User: The target is Protein SchB, with this sequence: MTEQQARIVAFDDVPPNRRRGGDVRALLTPTTAGATSGFMGVAVVRPGERISEHYHPYSEEFVYVTAGAFEVDLDDVPHPLRTGQGLLIPKDVRHRFRNTGDVEARLVFHLGPLAPRPDLGHVDTEETDETAPAGVVS
The starting minibinder is: SSESESELSEEEAEEEEERLVAQAKRAARSAFALIEMAKKAKDRGRFRELVRKAERQLRRMKRAQAKMKKPENKKAFQKVIDDVEERLKEVKKQ

Computed backbone of the complex, before any changes:
Amino acid sequence: MTEQQARIVAFDDVPPNRRRGGDVRALLTPTTAGATSGFMGVAVVRPGERISEHYHPYSEEFVYVTAGAFEVDLDDVPHPLRTGQGLLIPKDVRHRFRNTGDVEARLVFHLGPLAPRPDLGHVDTEETDETAPAGVVS
Amino acid sequence: SSESESELSEEEAEEEEERLVAQAKRAARSAFALIEMAKKAKDRGRFRELVRKAERQLRRMKRAQAKMKKPENKKAFQKVIDDVEERLKEVKKQ
């Protein structure tokens, strides 16, 4: 039996995670691909949407914008971030990605090192009621 | 156990103090930046949004300061809080 440590994972084969807004898909993780040092994914954010504010207590986050543009709030200070730009978010820095434009925006993200457990990897900090449930969820 | 909690608590308390100080410093830096941006804002909606965000950072500073255990840290950050409050008062006059 061949052990396959590397794995090609298509965006379309990963279900969207919309918990923080947008369409966020972790493609290369310990579970999907045997990653040991971090994980990588893609976020797709439509006009007027956002990825709600959070921070990573164990990981740095490396971001590259592949389409469109964002306003990224780093500890509430807004910064423009456009196609072709990279951003390093240090651990503990709160960040929110807002698509304030009129076209779909996309980024690739990588977090490393891994938190000791997945549930410790993100701390949600959004203070608005925009996180209220969007209809019935079951 | 109280020994386990006491010993880990001391190391964890020092790490938590450092984390709280770092949080307060970041919040202060953000508050000052947001206030400076608000001074330059020409749109009333933008101005109000920036002031609201600076006030949010001020609240974060206060929450972090309240959890600090070392009196010298609390005292140092009280001076920063007072400065931010004064600057917010000044910018709201425009």

Expert: All structures and outcomes here are a model's predictions, with no experimental check behind them.

User: What happens to the binder with Glu10Pro and Ala33Ile together?

Expert: The pair is computed to be favorable, and this mutant becomes the parent sequence. Both swaps are in helix 1. Ala33 only grazes the target's Val77, whereas isoleucine packs against it, as suits two branched hydrophobic side chains. Position 10 makes no lasting target contact as either residue. The added packing is the likelier cause, but neither swap is tested alone.

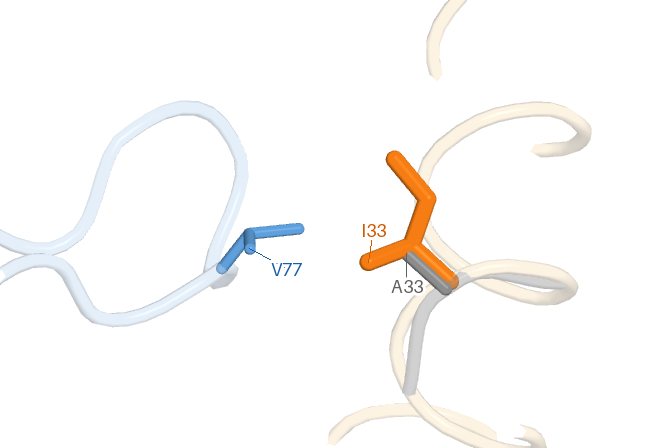
Ala33Ile beside the target's Val77, with the old side chain in gray, the new one in orange and the target in blue. In every panel, a dashed line is a polar contact in that particular model; the text follows the consensus of the predictions, so the two can differ.

User: What does Arg26Tyr do to that parent?

Expert: Predicted affinity is far lower. From helix 1, Arg26 forms a salt bridge with the target's Asp75, packs against Asp92 and hydrogen-bonds to that residue's backbone. With tyrosine, the model cannot place the binder reliably. A neutral ring is probably a poor substitute for a flexible, positive side chain at this acidic spot.

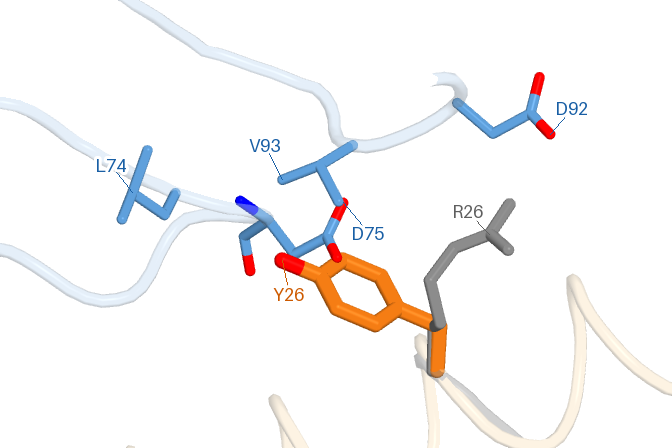
Arg26Tyr, overlaid on the parent's pose, near the target's Leu74, Asp75, Asp92 and Val93.

User: And Gln57Tyr, in helix 2?

Expert: It is predicted to be strongly deleterious. Gln57 hydrogen-bonds to the target's Asp76 and Arg94, and the mutant has no dependable bound pose. An amide can donate and accept hydrogen bonds at once, suiting these oppositely charged partners, and the bulkier tyrosine presumably cannot match that geometry.

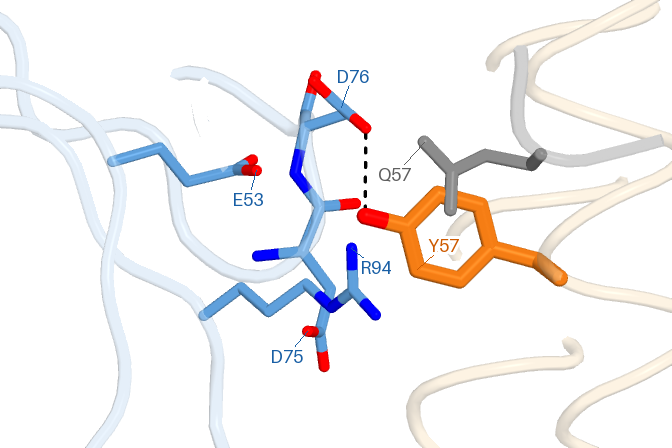
Gln57Tyr with the target's Glu53, Asp75, Asp76 and Arg94.

User: How does Ser30Glu fare?

Expert: This mutant is much less likely to bind, by the model. Ser30, in helix 1, rests against the target's Asp75 and hydrogen-bonds to its backbone. Glutamate leaves the docking uncertain. It may be too long for so close an approach, and it would also bring negative charge toward the target's Asp75 and Asp76.

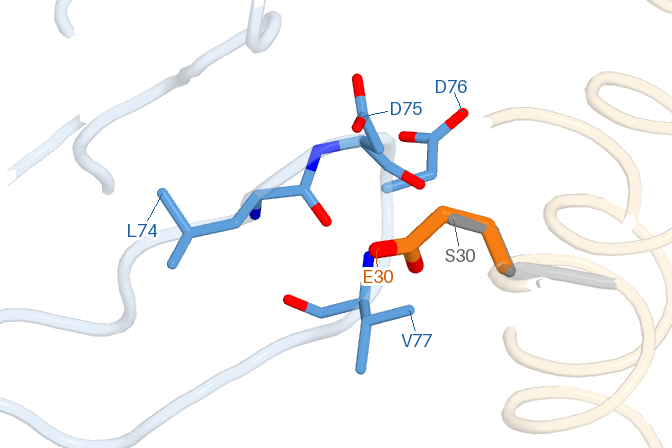
Ser30Glu, superimposed on the parent's pose, beside the target's Leu74, Asp75, Asp76 and Val77.

User: What about Met37Arg?

Expert: The swap is predicted to be neutral, so the parent keeps methionine. Met37, further along helix 1, packs against the target's Pro78, while arginine hydrogen-bonds to that proline's backbone. The binder's Leu34 also loses its packing on the target's Asp76. The new polar contact may roughly offset the lost packing.

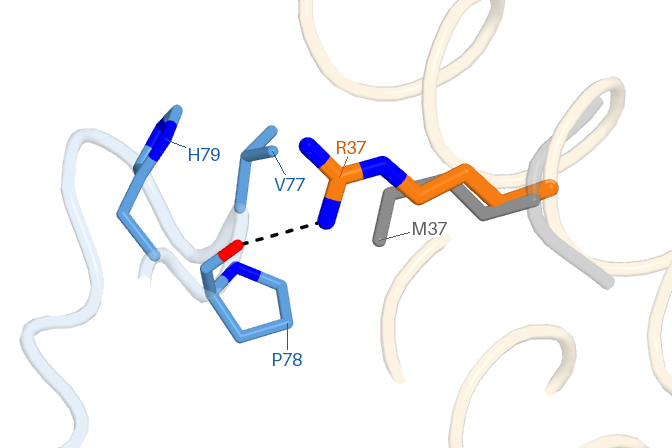
Met37Arg next to the target's Val77, Pro78 and His79.

User: Suppose Leu34Val is combined with Arg56Tyr.

Expert: The predicted effect is strongly negative. In the parent, Leu34 of helix 1 lies against the target's Asp76 and Val77, and Arg56 of helix 2 forms salt bridges with the target's Asp76 and Glu127. The mutant yields no trustworthy complex. Valine has less reach and tyrosine has no positive charge, so either swap, or both, could be responsible.

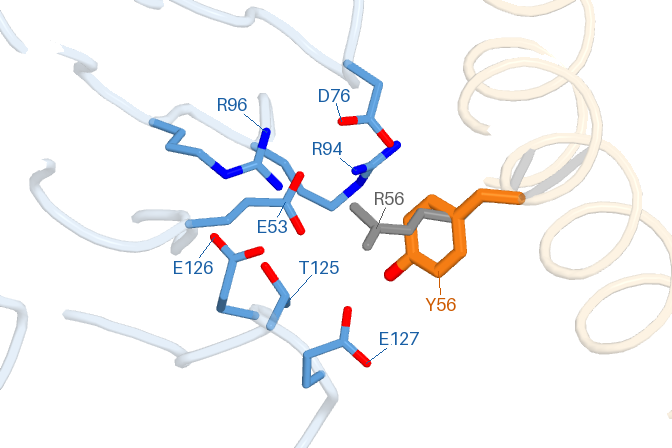
Arg56Tyr, placed on the parent's pose, among target residues including Asp76, Arg94, Arg96 and Glu127.

User: What does Gln57Lys give?

Expert: It is computed to be highly unfavorable. Gln57's hydrogen bonds to the target's Asp76 and Arg94 give way to a complex the model is unsure of. Lysine could pair with the aspartate, but it cannot accept a hydrogen bond and would repel the arginine. Taken with the tyrosine result, this suggests that the site needs a compact group able to serve both partners.

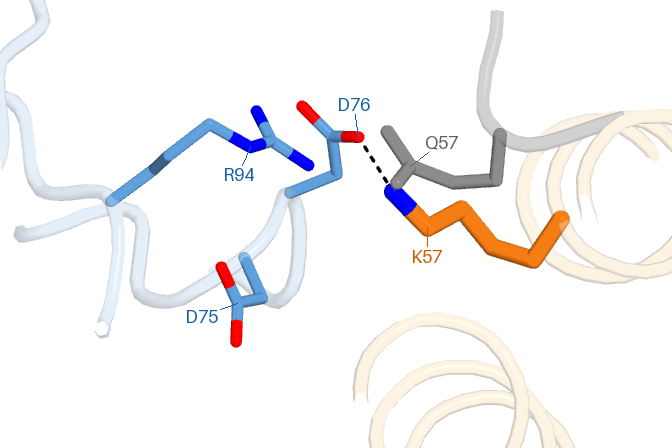
Gln57Lys with the target's Asp75, Asp76 and Arg94.

User: And Leu50Lys?

Expert: Predicted affinity is lower. Leu50, in helix 2, packs against the target's Pro78, whereas lysine keeps no persistent contact with the target. The proline ring offers a nonpolar surface, which probably suits leucine better than a side chain whose charged tip prefers water.

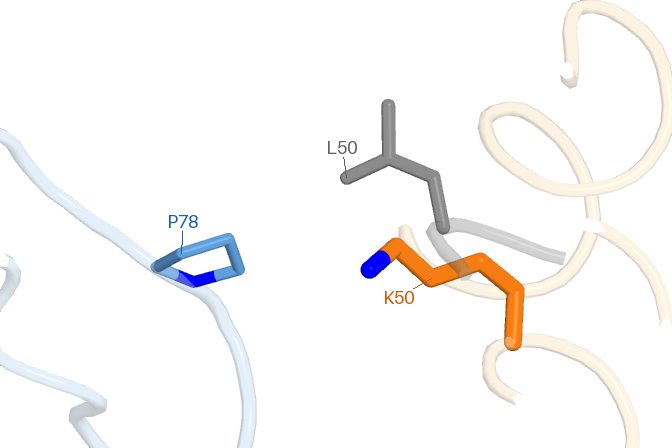
Leu50Lys beside the target's Pro78.

User: How does Arg56Lys compare with the parent?

Expert: The swap is predicted to be deleterious. Arg56 forms salt bridges with the target's Asp76 and Glu127, while lysine engages only Glu127, though it also escapes the like charge of the target's Arg96. Elsewhere in the binder, Arg60 picks up a salt bridge to Asp76, Leu34 stops packing on that aspartate, and Lys53 is no longer close to the target's Arg98. Charge alone seems insufficient, perhaps because arginine's broad tip spans acidic groups more easily.

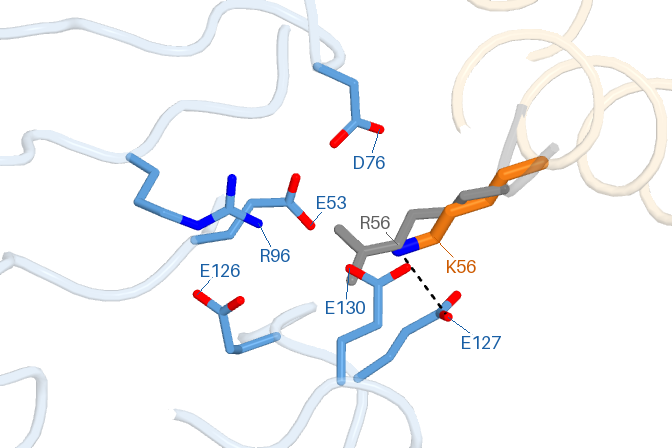
Arg56Lys among target residues including Asp76, Arg96 and Glu127.

User: What happens with Leu34Phe?

Expert: By the model, the mutant is far less likely to bind. Leucine fits against the target's Asp76 and Val77, but with phenylalanine no reliable pose emerges. Both side chains are hydrophobic, so the trouble is probably the size and flat shape of the ring.

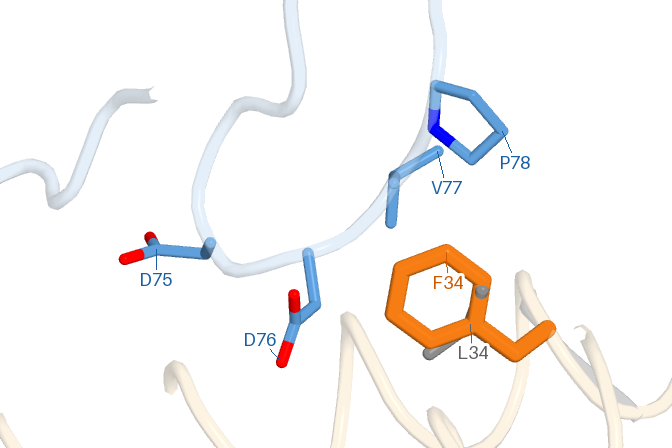
Leu34Phe, overlaid on the parent's pose, near the target's Asp75, Asp76, Val77 and Pro78.

User: And Val80Ala, in helix 3?

Expert: It is predicted to be beneficial, and the parent sequence now includes it. Neither valine nor alanine holds a contact with the target here, so the interface does not explain the gain. Alanine favors helices more than valine does and might steady the binder's fold, but that is conjecture.

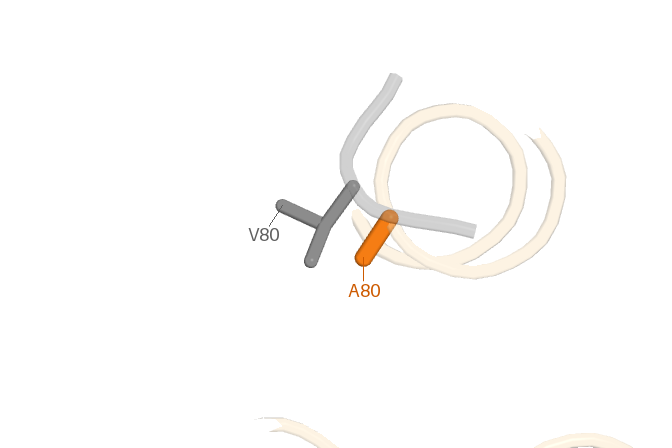
Val80Ala, with no target residue near enough to be drawn.

User: What does Leu34Tyr do to the updated parent?

Expert: Its predicted effect is strongly negative. Leucine's packing on the target's Asp76 and Val77 is replaced by an uncertain docking, as with phenylalanine. Adding a hydroxyl does not rescue the ring, which supports the idea of a snug site shaped for leucine.

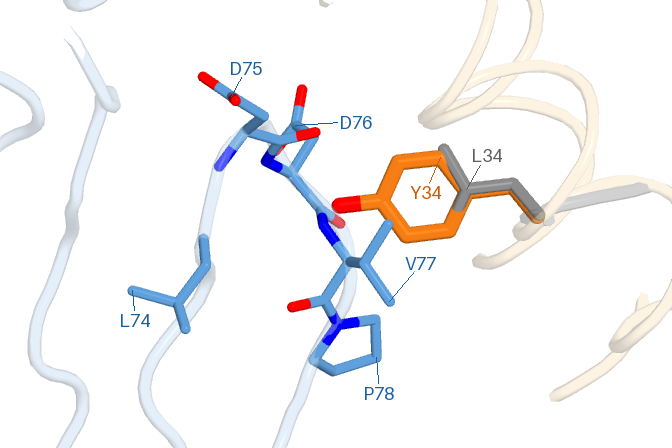
Leu34Tyr, superimposed on the parent's pose, beside the target's stretch from Leu74 to Pro78.

User: How about Arg46Ile?

Expert: Predicted affinity is much lower. Arg46, in helix 2, only brushes the target's Glu71 and Pro78, and isoleucine makes no regular contact. The binder's Leu50 also comes off the target's Pro78, and its Lys53 loses a salt bridge to the target's Asp76, although its Arg56 gains one to the target's Glu127. Arg46's own light contacts hardly explain so large a loss, which may instead reflect a shift in how helix 2 sits.

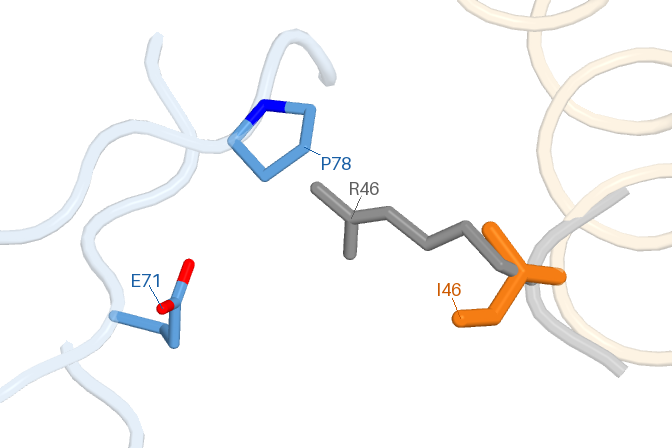
Arg46Ile near the target's Glu71 and Pro78.

User: What is the outcome of Lys53Arg?

Expert: It is computed to be highly favorable and is carried into the parent sequence. Both residues, from helix 2, form salt bridges with the target's Asp73 and Asp76, pack on Asp76 and hydrogen-bond to its backbone. Both also lie near the target's positive Arg96 and Arg98. The partners are unchanged, so they do not explain the gain by themselves. Arginine's flat guanidinium group may make the same interactions with better geometry.

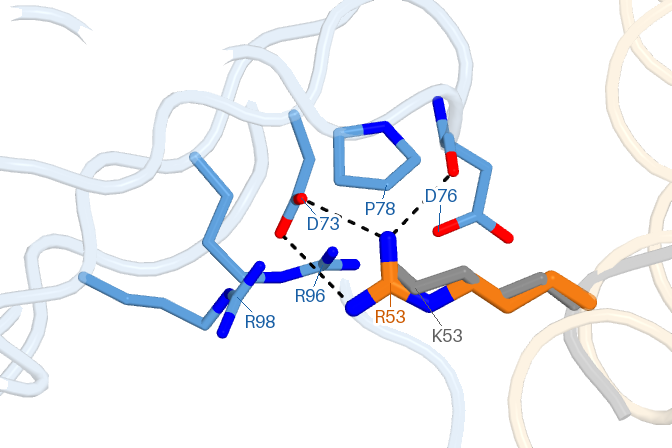
Lys53Arg with the target's Asp73, Asp76, Pro78, Arg96 and Arg98.

User: And Leu50Asn together with Arg59Ile?

Expert: This mutant is less likely to bind, by the model. Both swaps are in helix 2. Leu50's packing on the target's Pro78 disappears, as does Arg59's glancing contact with the target's Glu127, and neither replacement finds a steady partner. The loss at position 50 echoes the lysine mutant, but the two swaps cannot be separated here.

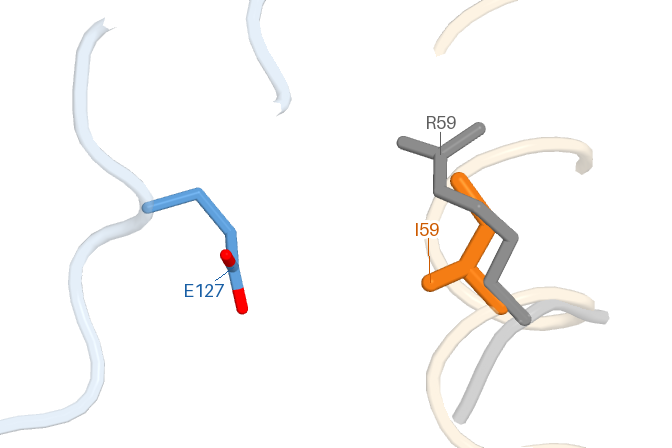
Arg59Ile near the target's Glu127.

User: What about Ser30Asn with Ile33Trp?

Expert: The pair is predicted to be strongly deleterious. Asn30 packs on the target's Val77, giving up serine's contacts with Asp75. Trp33 keeps isoleucine's contact with the target's Val77 and also reaches His79. The binder's Arg26 loses its hold on the target's Asp92, and its Arg53 loses the salt bridge to the target's Asp76. New links, from the binder's Arg46 to the target's Glu71 and from its Gln57 to the backbone of the target's Asp75, evidently do not compensate. The added bulk may displace helix 1, though neither swap can be singled out.

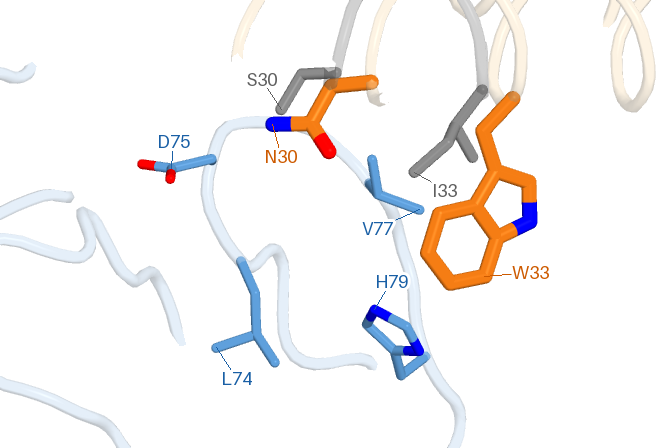
Ser30Asn and Ile33Trp beside the target's Leu74, Asp75, Val77 and His79.

User: How does Leu34Arg turn out?

Expert: It is computed to be very unfavorable. Where leucine packs on the target's Asp76 and Val77, arginine leaves the model without a convincing pose, despite the nearby negative charge. As with the aromatic swaps, a larger side chain of a different shape seems not to fit.

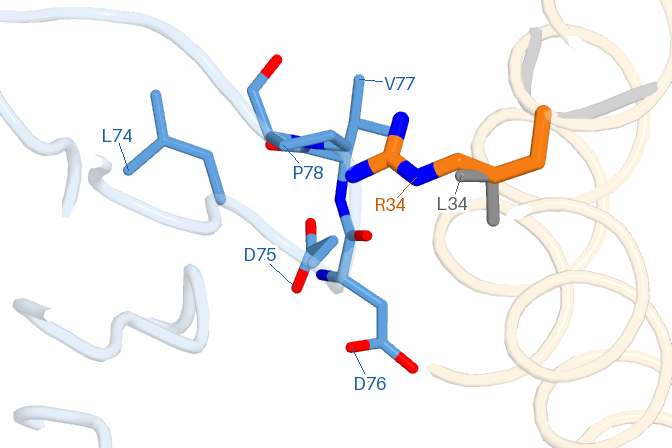
Leu34Arg, placed on the parent's pose, near the target's stretch from Leu74 to Pro78.

User: And Ser30Lys combined with Met37Trp?

Expert: Predicted affinity is far lower. In the parent, Ser30 hydrogen-bonds to the backbone of the target's Asp75 and Met37 packs on the target's Pro78, but the mutant cannot be docked with confidence. Every mutant that enlarges position 30 does badly, whatever the charge, which hints at limited room. Tryptophan may also contribute, since it is not tested alone.

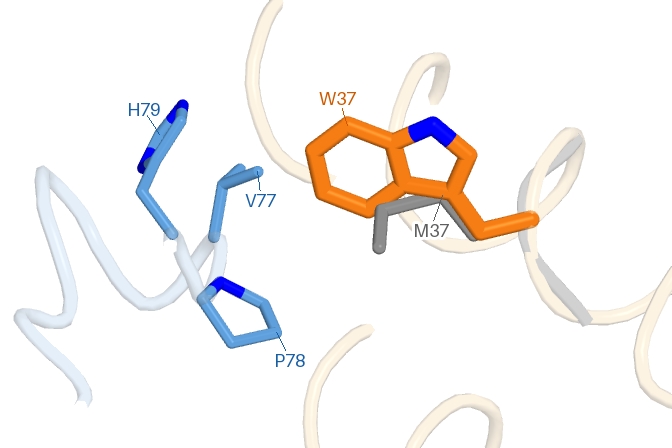
Met37Trp, overlaid on the parent's pose, beside the target's Val77, Pro78 and His79.

User: Which design is best overall, and what does this target want from a binder?

Expert: The best design carries Glu10Pro, Ala33Ile, Lys53Arg and Val80Ala. Its predicted affinity is far higher than the starting design's, and the model is confident of its interface.

Its sequence is: SSESESELSPEEAEEEEERLVAQAKRAARSAFILIEMAKKAKDRGRFRELVRRAERQLRRMKRAQAKMKKPENKKAFQKAIDDVEERLKEVKKQ

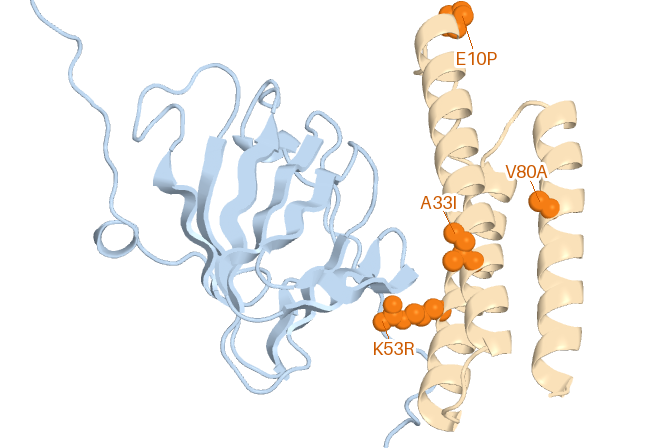
The whole final complex, with the target in pale blue, the binder in pale orange and the side chains that differ from the start as orange spheres.

The predictions favor a binder whose first two helices meet the target's stretch from Asp73 to Pro78. On helix 1, they favor arginine at 26 for the target's Asp75 and Asp92, and a small serine at 30 for the backbone of Asp75. Leucine at 34, and probably isoleucine at 33, supply aliphatic packing on the target's Val77. Position 37 accepts methionine or arginine.

On helix 2, they favor leucine at 50 against the target's Pro78, arginine over lysine at both 53 and 56 for the acidic patch around the target's Asp76, and glutamine at 57 to link that aspartate with the target's Arg94. Arginine at 46 is worth keeping despite its light contacts. The binder's Arg52, Arg60 and Arg63 add salt bridges to the target's Glu53, Glu127 and Asp129, though no swap tests them. Away from the interface, alanine is preferred to valine at 80.

The predictions argue against larger side chains at binder positions 30 and 34, tyrosine at 26 or 57, and polar replacements at 50. Even on this acidic surface, added positive charge is disfavored where it displaces a fitted hydrophobic contact at 34 or the amide at 57.